Designing a nanobody against MacB

The surface this nanobody covers on MacB, the macrolide export ATP-binding/permease protein, is made of helices, loops and a little strand, with hydrophobic side chains lying among charged ones. Every structure and binding change described here is a computational prediction rather than an experimental observation.

The target sequence is: MLRLTDIHKSYRVGPTTVDVLKGISLMVEQGELLSIIGPSGSGKSTLMNIMGLLEQPSAGTYTVGETKITYDDDRTLSSLRNRMIGFVFQQYHLLPRLTAIDNVGLPLIYRGIDEKEIAERSTEYIKKVEMQERSHHKPMELSGGQQQRIAIARALVGSPAIILADEPTGALDTHTGQEIMNLFKRLNEEEGITIVVITHDPKIAAQCKRKVELRDGIITG

The starting nanobody is: QVQLVESGGGSVQAGGSLRLSCAASGVDLLLLAMGWFRQAPGKQREFVAAIWTFHGKTYYADSVKGRFTITRDNAKNTMYLQMDSLKPEDTAVYYCNADFVNYLYLLYDYWGQGTQVTVSS

Predicted complex (target, then binder):
């Protein structure tokens, strides 16, 4: 369970202050599939960054599982991020010189787990996204949809509390994008994975069981 | 912030040996690969050896194969270059290089300040 309480975020831009988030309260239950939808400038990227432990809020509190997040130690934040958050990006962020299965295992390498366990878990998760036959291919040998499946497996391999997916179909054609959304739905329904999809596309947002609308730094729906 | 610290450089007679080390410190990033480059006066920087941290695969320039051995200690984020059968042509400043990946899976590379190796006839 993730809980944001009265989250504010402001930035200094030269001599002025821009208020981007203006008191966001949001709870994400374990096993939820929800979307955060909003136009450019709504604050959804800033909200995603706060949920992903990438930025500190200006005010308010954030709890992940039973851990209240404090921002006083970069090592602690890095460890929590690695253990609790899986990221999926519009542009995949696969390392081009690593094979698909090696990309999947990246989060586990950071944990110092031995190579045999990393290989076993990476093999398990690449199968969950139906990419086992291409596990030794490099990203340039994969379609955009295949690259995103690998990125999803990478996000899952560490057994995070939540998957944050930032415009996960934005670089894909409609058909391939639907296949990715069907994969998210299957993972949510069959594995109980908690997933938050950040998108501007109403058709993508409508496929999540819960939709949260963000506009001008506030939740409107 | 990442810091790479080289050590082990110095002067040796031809046929001798030196062992370079490079320790990565201040690291909250994933160390993916490490390697050595060298630059002699008036020449371009050239590749010497590299090692992948995860799989341990090593690569060597043709000019050093059989004489240099790169190894790693992942627990200490430290890489070593054992240089045997040194020749005057190996005289150069040796630079440690490391590739890191952040939590967004973006690649960054860093360079050490360099350590002098001098091989006299």
């Amino acid at each position: 369970m993730l809980r944001l309480t009265d989250i504010h975020k402001s930035y200094r831009v030269g001599p002025t202050t821009v208020d981007v988030l203006k008191g966001i309260s949001l709870m994400v239950e374990q096993g939820e599939l929800l979307s955060i939808i909003g136009p450019s400038g709504s604050g959804k990227s800033t909200l995603m960054n706060i949920m992903g432990l990438l930025e500190q809020p200006s005010a308010g509190t954030y709890t992940v599982g039973e851990t209240k997040i404090t921002y006083d130690d970069d090592r602690t934040l890095s460890s929590l991020r690695n253990r609790m958050i899986g990221f999926v990006f519009q542009q995949y962020h696969l390392l081009p010189r690593l094979t698909a299965i090696d990309n999947v295992g990246l989060p586990l390498i950071y944990r110092g787990i031995d190579e045999k366990e990393i290989a076993e878990r990476s093999t398990e998760y690449i199968k969950k996204v139906e990419m086992q036959e291409r596990s030794h291919h490099k990203p340039m040998e994969l379609s955009g949809g295949q690259q995103q499946r690998i990125a999803i497996a990478r996000a899952l391999v560490g057994s995070p509390a939540i998957i944050l997916a930032d415009e996960p179909t934005g670089a894909l054609d409609t058909h391939t994008g639907q296949e990715i959304m069907n994969l998210f739905k299957r993972l949510n329904e069959e594995e109980g994975i908690t997933i938050v999809v950040i998108t501007h596309d109403p058709k993508i947002a409508a496929q999540c069981k819960r939709k949260v609308e963000l506009r001008d730094g506030i939740i409107t729906g | 912030q990442v810091q790479l610290v080289e050590s082990g450089g110095g002067s040796v007679q031809a046929g001798g040996s030196l062992r370079l080390s490079c320790a990565a410190s201040g690291v909250d990033l994933l160390l993916l690969a490490m390697g050595w480059f060298r630059q002699a006066p008036g020449k371009q920087r050239e590749f010497v050896a590299a090692i992948w941290t995860f799989h341990g695969k090593t690569y060597y320039a043709d000019s050093v194969k059989g004489r240099f051995t790169i190894t790693r200690d992942n627990a200490k984020n430290t890489m070593y270059l054992q240089m045997d059968s040194l020749k005057p042509e190996d005289t150069a400043v040796y630079y440690c290089n490391a590739d890191f990946v952040n939590y967004l899976y973006l690649l960054y590379d860093y360079w050490g300040q360099g350590t002098q190796v001098t091989v006299s006839s």

Residues are numbered sequentially along each chain, not by an antibody scheme. Each round mutates the parent sequence, the best design so far, and is judged against it.

The first round modifies the binder through L32A/Y105F, and its predicted affinity falls. In the parent, CDR1's L32 rests on target L95 and L98, while CDR3's Y105 lies against target H93, L106 and R154. Alanine removes most of a hydrophobic side chain, and phenylalanine removes only a hydroxyl. The variant has no reliable docked position, so we cannot trace the loss to either mutation. The parent stays.

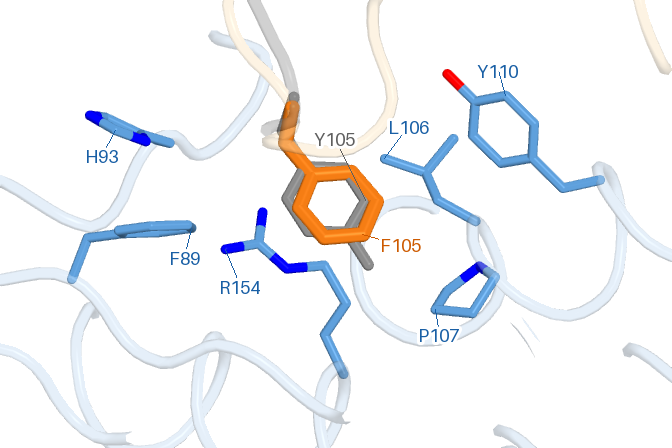
Y105F is shown beside target H93, L106 and R154, with the old side chain gray, the new one orange and target residues blue. Throughout, dashed lines are the polar contacts of just the one model drawn; some don't hold up in repeat predictions, and the text doesn't count them.

It seems from the prediction that the D28G/L106E variant binds more strongly than the parent. In CDR1, D28 had a backbone hydrogen bond to target Y110, whereas glycine only grazes target S78 and Y110. In CDR3, binder position 106 gives up its contact with target H93. Neither change explains a gain, but neighbouring binder V27 now meets target D74, perhaps because glycine lets the loop settle differently. Both mutations enter the parent sequence.

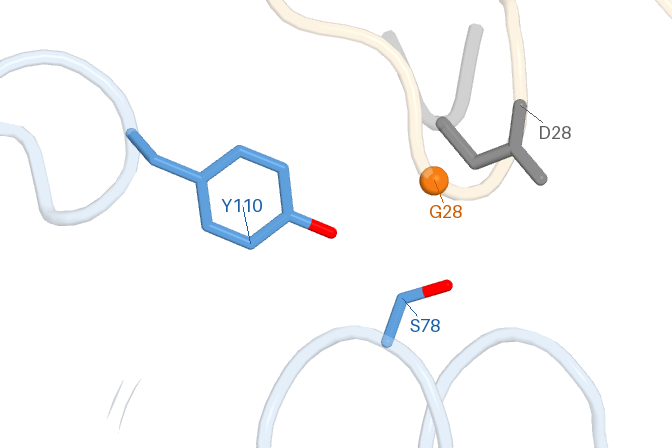
D28G is shown with target S78 and Y110.

Should the binder carry F54M/Y103I/L104E/Y105D, its predicted affinity falls steeply. CDR2's F54 had covered target L98, D102, L106 and I109. In CDR3, Y103 lay against target L54 and R81, L104 against L54 and F89, and Y105 against F89, H93, L106 and R154. The variant cannot be placed with confidence and is dropped. Removing three rings while bringing two carboxylates to a largely hydrophobic surface is a plausible cause, since charges are costly to strip of water.

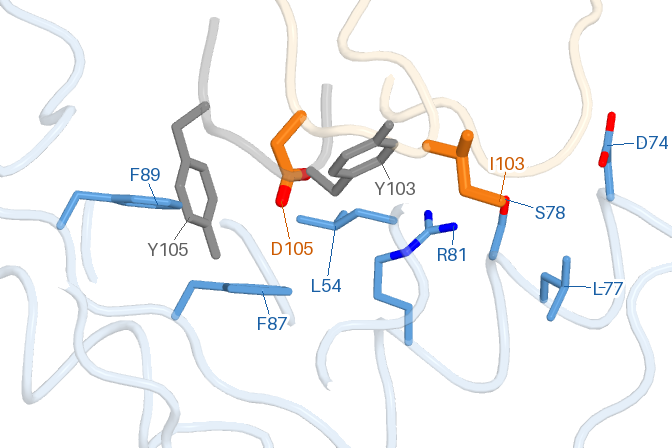
Y105D and Y103I are laid onto the earlier design's pose, near target L54, R81 and F89.

The A33R/W52E/T53V/Y105F variant is predicted to associate with the target more readily than the parent. Binder F105 keeps the tyrosine's partners and adds target P107, so a plain ring may suit this site. The other changes look unpromising. In CDR2, E52 loses tryptophan's contact with target R97, and V53 loses threonine's faint touch on target I109. In CDR1, R33 puts a positive charge near target R97, where alanine made no contact. No single mutation can claim the gain, and all four are carried forward.

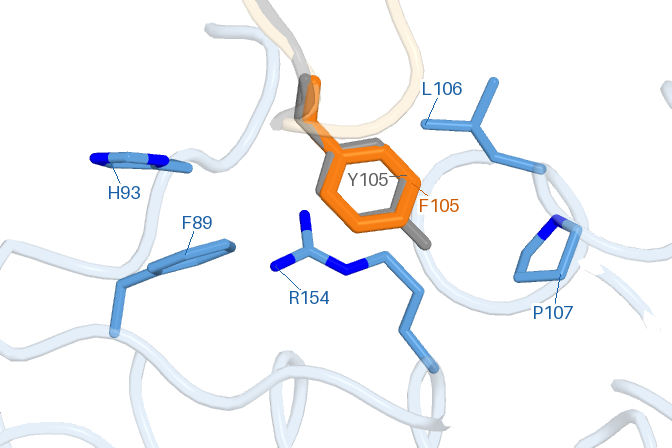
Y105F is shown among target F89, H93, L106, P107 and R154.

Now, when it comes to F54W/F105V, predicted binding gets much worse. Binder W54 retains phenylalanine's partners and adds target G105. Binder V105, however, reaches only target H93 and L95, leaving F89, L106, P107 and R154. The lost ring is the likelier cause, as a short, branched side chain cannot span that site, although tryptophan may contribute. The parent is unchanged.

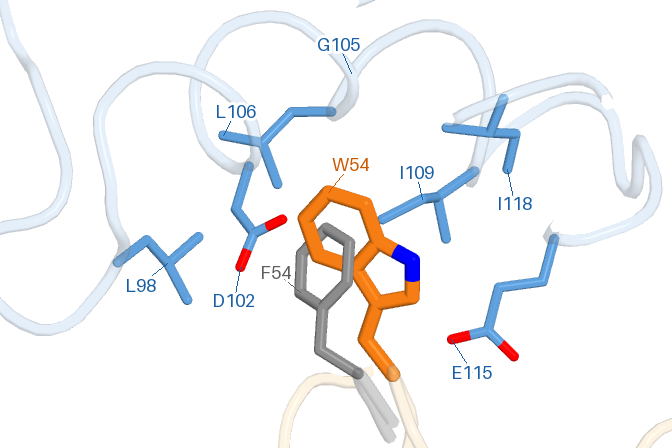
F54W is shown with target L98, D102, G105, L106 and I109.

After G28H/R33H/L104W/F105Y, the binder shows a large loss in predicted affinity. Binder H28 reaches target R75, where glycine had skimmed S78 and Y110, and H33 removes the like charge near target R97. Binder W104 keeps leucine's contacts, including the backbone hydrogen bond to target H93, while Y105 loses only target P107. Binder Y103 even gains a hydrogen bond to target S78. These contacts do not explain so large a loss, and the variant is set aside.

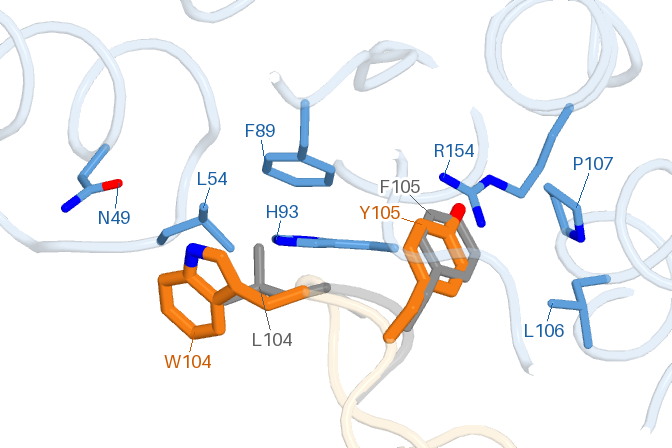
F105Y and L104W are shown near target L54, F89, H93 and P107.

With L30N/L32I, both in CDR1, the binder's predicted affinity holds about steady. Binder L30 had leaned on target I109 and Y110. Asparagine stays against Y110 and hydrogen-bonds to the backbone of target L106 and Y110. Binder I32, like leucine in this parent, only brushes target L95 and L106, and binder H55 in CDR2 loses its hydrogen bond to target E115. The new polar contacts may offset the losses, but the parent is retained.

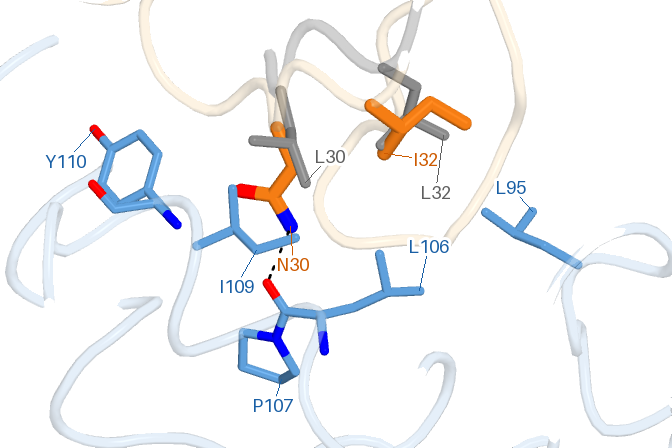
L30N and L32I are shown with target L95, L106, I109 and Y110.

The V27Y/F105Q variant appears, by prediction, to bind far less strongly than the parent. Binder V27 had touched target D74, and F105 had filled the site between target F89 and R154. No dependable pose emerges, and neither mutation is kept. Glutamine offers a flexible polar chain in place of a flat hydrophobic face, which may be the trouble, though the bulkier tyrosine could also interfere.

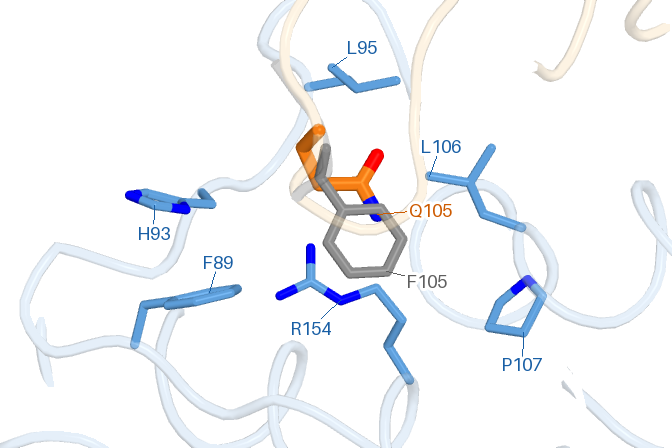
F105Q is shown near target F89, H93, L106 and R154.

If the binder carries L32Q/V101L, its affinity is expected to fall sharply. Binder L32 lay lightly against target L95 and L106, and CDR3's V101 rested on target L95. The variant's placement is uncertain, so any explanation is tentative: an amide may be unwelcome among these leucines, or the longer side chain at 101 may crowd them. The parent stands.

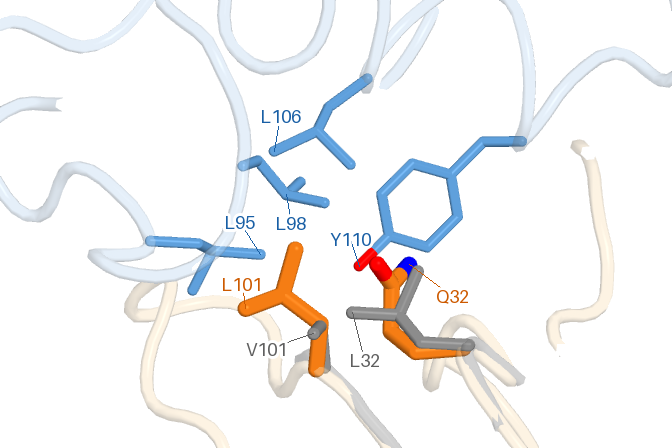
V101L and L32Q are laid onto the earlier design's pose, near target L95, L98 and L106.

The L30V/Y103M variant is predicted to associate about as readily as the parent. Binder V30 still meets target I109 and Y110, while M103 keeps target R81 but loses target L54. Both positions seem to tolerate another hydrophobic side chain, at least in this pairing. Neither mutation is adopted.

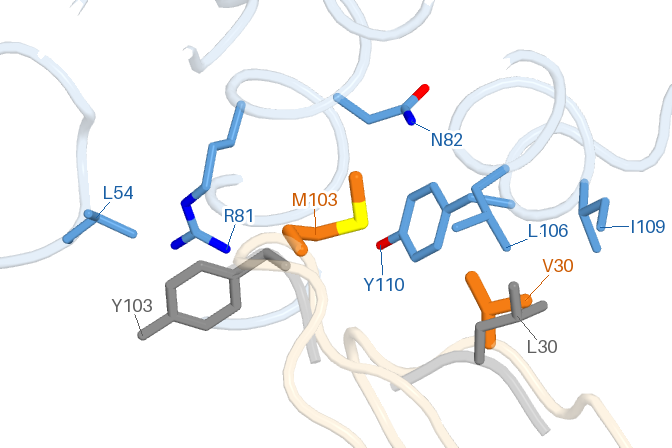
Y103M and L30V are shown with target L54, R81, I109 and Y110.

As for F54L/D99E/N102D/F105G, predicted binding gets worse. Binder L54 loses target L106, and G105, lacking a side chain, only grazes target H93 and L95. In CDR3, E99 forms a salt bridge with target R97 that the parent's aspartate lacks, while binder position 102 makes no lasting contact either way. Elsewhere, binder G28 gains a backbone hydrogen bond to target S78 and Y103 reaches target F87, but H55 loses target E115. The two missing rings probably outweigh the gains, and the parent stays.

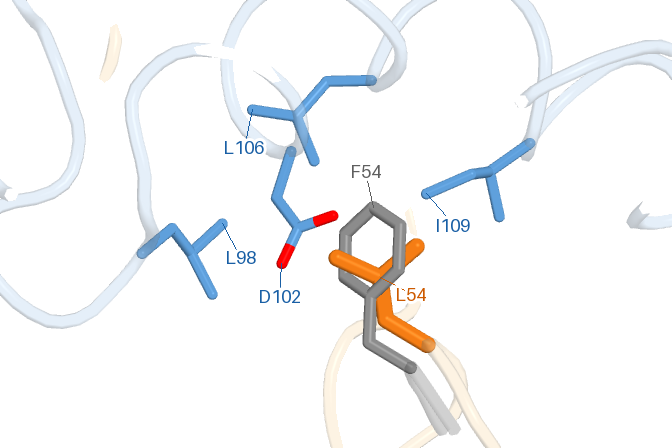
F54L is shown with target L98, D102, L106 and I109.

After D99E/F100R, the binder shows a predicted gain in affinity. Binder E99, one methylene longer than aspartate, again bridges to target R97, now with both rings in place. Its CDR3 neighbour at 100 makes no stable target contact before or after. Binder E52 also pairs with target R97, and L32 settles against target L95 and L98. Two carboxylates around the arginine plausibly drive the gain, though R100 may help indirectly. Both mutations join the parent sequence.

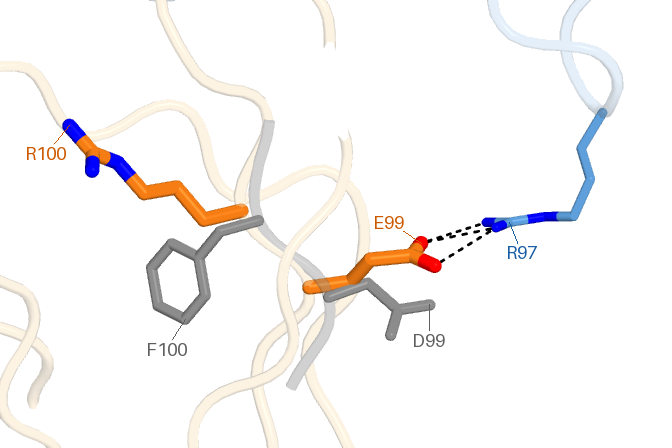
D99E and F100R are shown with target R97.

Through V53Y/F54W/Y103L/L104H, the binder's predicted affinity falls. Binder Y53 touches target I109 as valine now does, L103 keeps target L54 and R81, and H104 keeps target F89 and the backbone bond to H93. Binder W54, however, loses target L106, and adjacent H55 loses its hydrogen bonds to target D102 and E115. Two larger rings may displace CDR2. The variant is not kept.

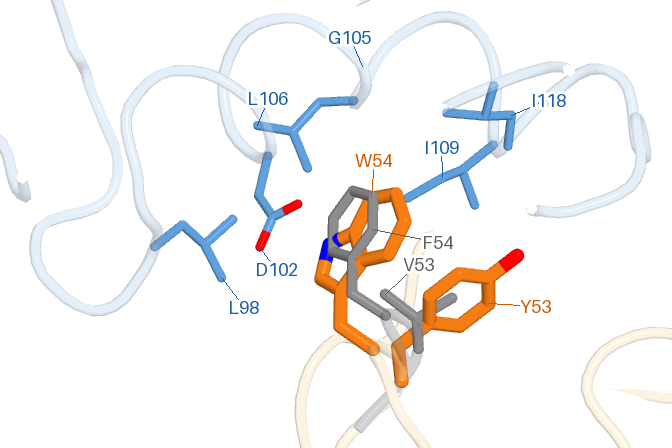
F54W and V53Y are shown near target L98, D102, L106 and I109.

The R33Y/F105R variant seems, in the model, to bind much less strongly than the parent. Tyrosine removes the binder's positive charge beside target R97, but arginine replaces the ring that lay against target F89, H93, L106 and R154. No trustworthy pose results. A charge among hydrophobic residues and close to target R154 is a likely liability, though the two mutations cannot be separated. The parent remains.

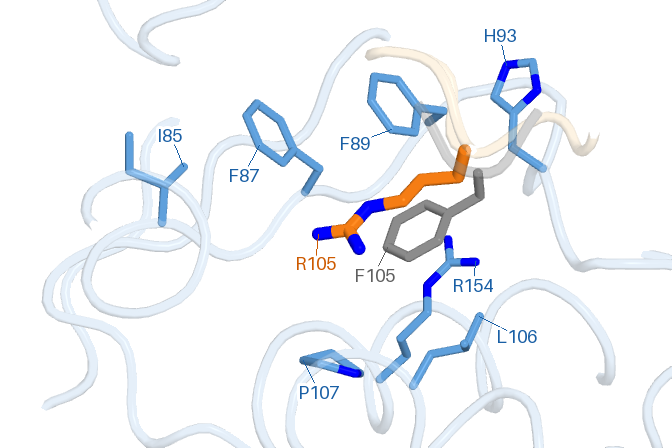
F105R is shown near target F89, H93, L106 and R154.

The best design overall carries D28G/A33R/W52E/T53V/D99E/F100R/Y105F/L106E. It is predicted to bind far more strongly than the starting nanobody, with a confidently modelled interface.

Its sequence is: QVQLVESGGGSVQAGGSLRLSCAASGVGLLLLRMGWFRQAPGKQREFVAAIEVFHGKTYYADSVKGRFTITRDNAKNTMYLQMDSLKPEDTAVYYCNAERVNYLFELYDYWGQGTQVTVSS

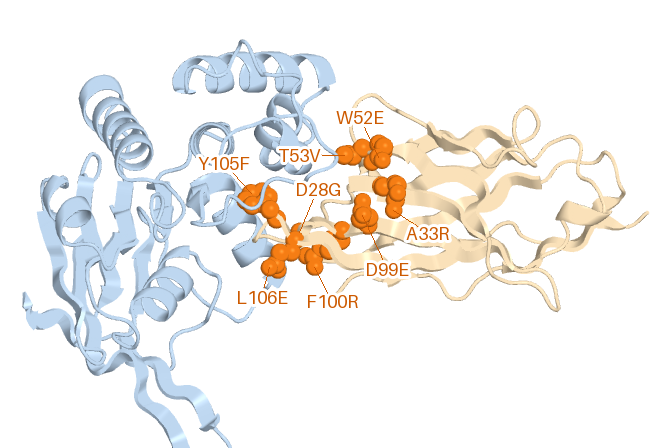
The final complex is shown with the target pale blue, the binder pale orange and side chains that differ from the start as orange spheres.

For this target, the predictions favor an aromatic ring at binder position 105, against target F89, H93, L106 and R154, and phenylalanine at binder 54, over target L98, L106 and I109. They favor glutamates at binder 52 and 99 to pair with target R97, and hydrophobic residues such as L32 and V101 around target L95. The best design also keeps binder H55 bonded to target D102 and E115, and the backbone of binder L104 bonded to target H93. Binder positions 30 and 103 appear more forgiving.

The predictions disfavor small, polar or charged residues at binder 105, alanine or glutamine at 32, and the replacements tried for F54. Each was tested alongside other mutations, so these preferences remain inferences.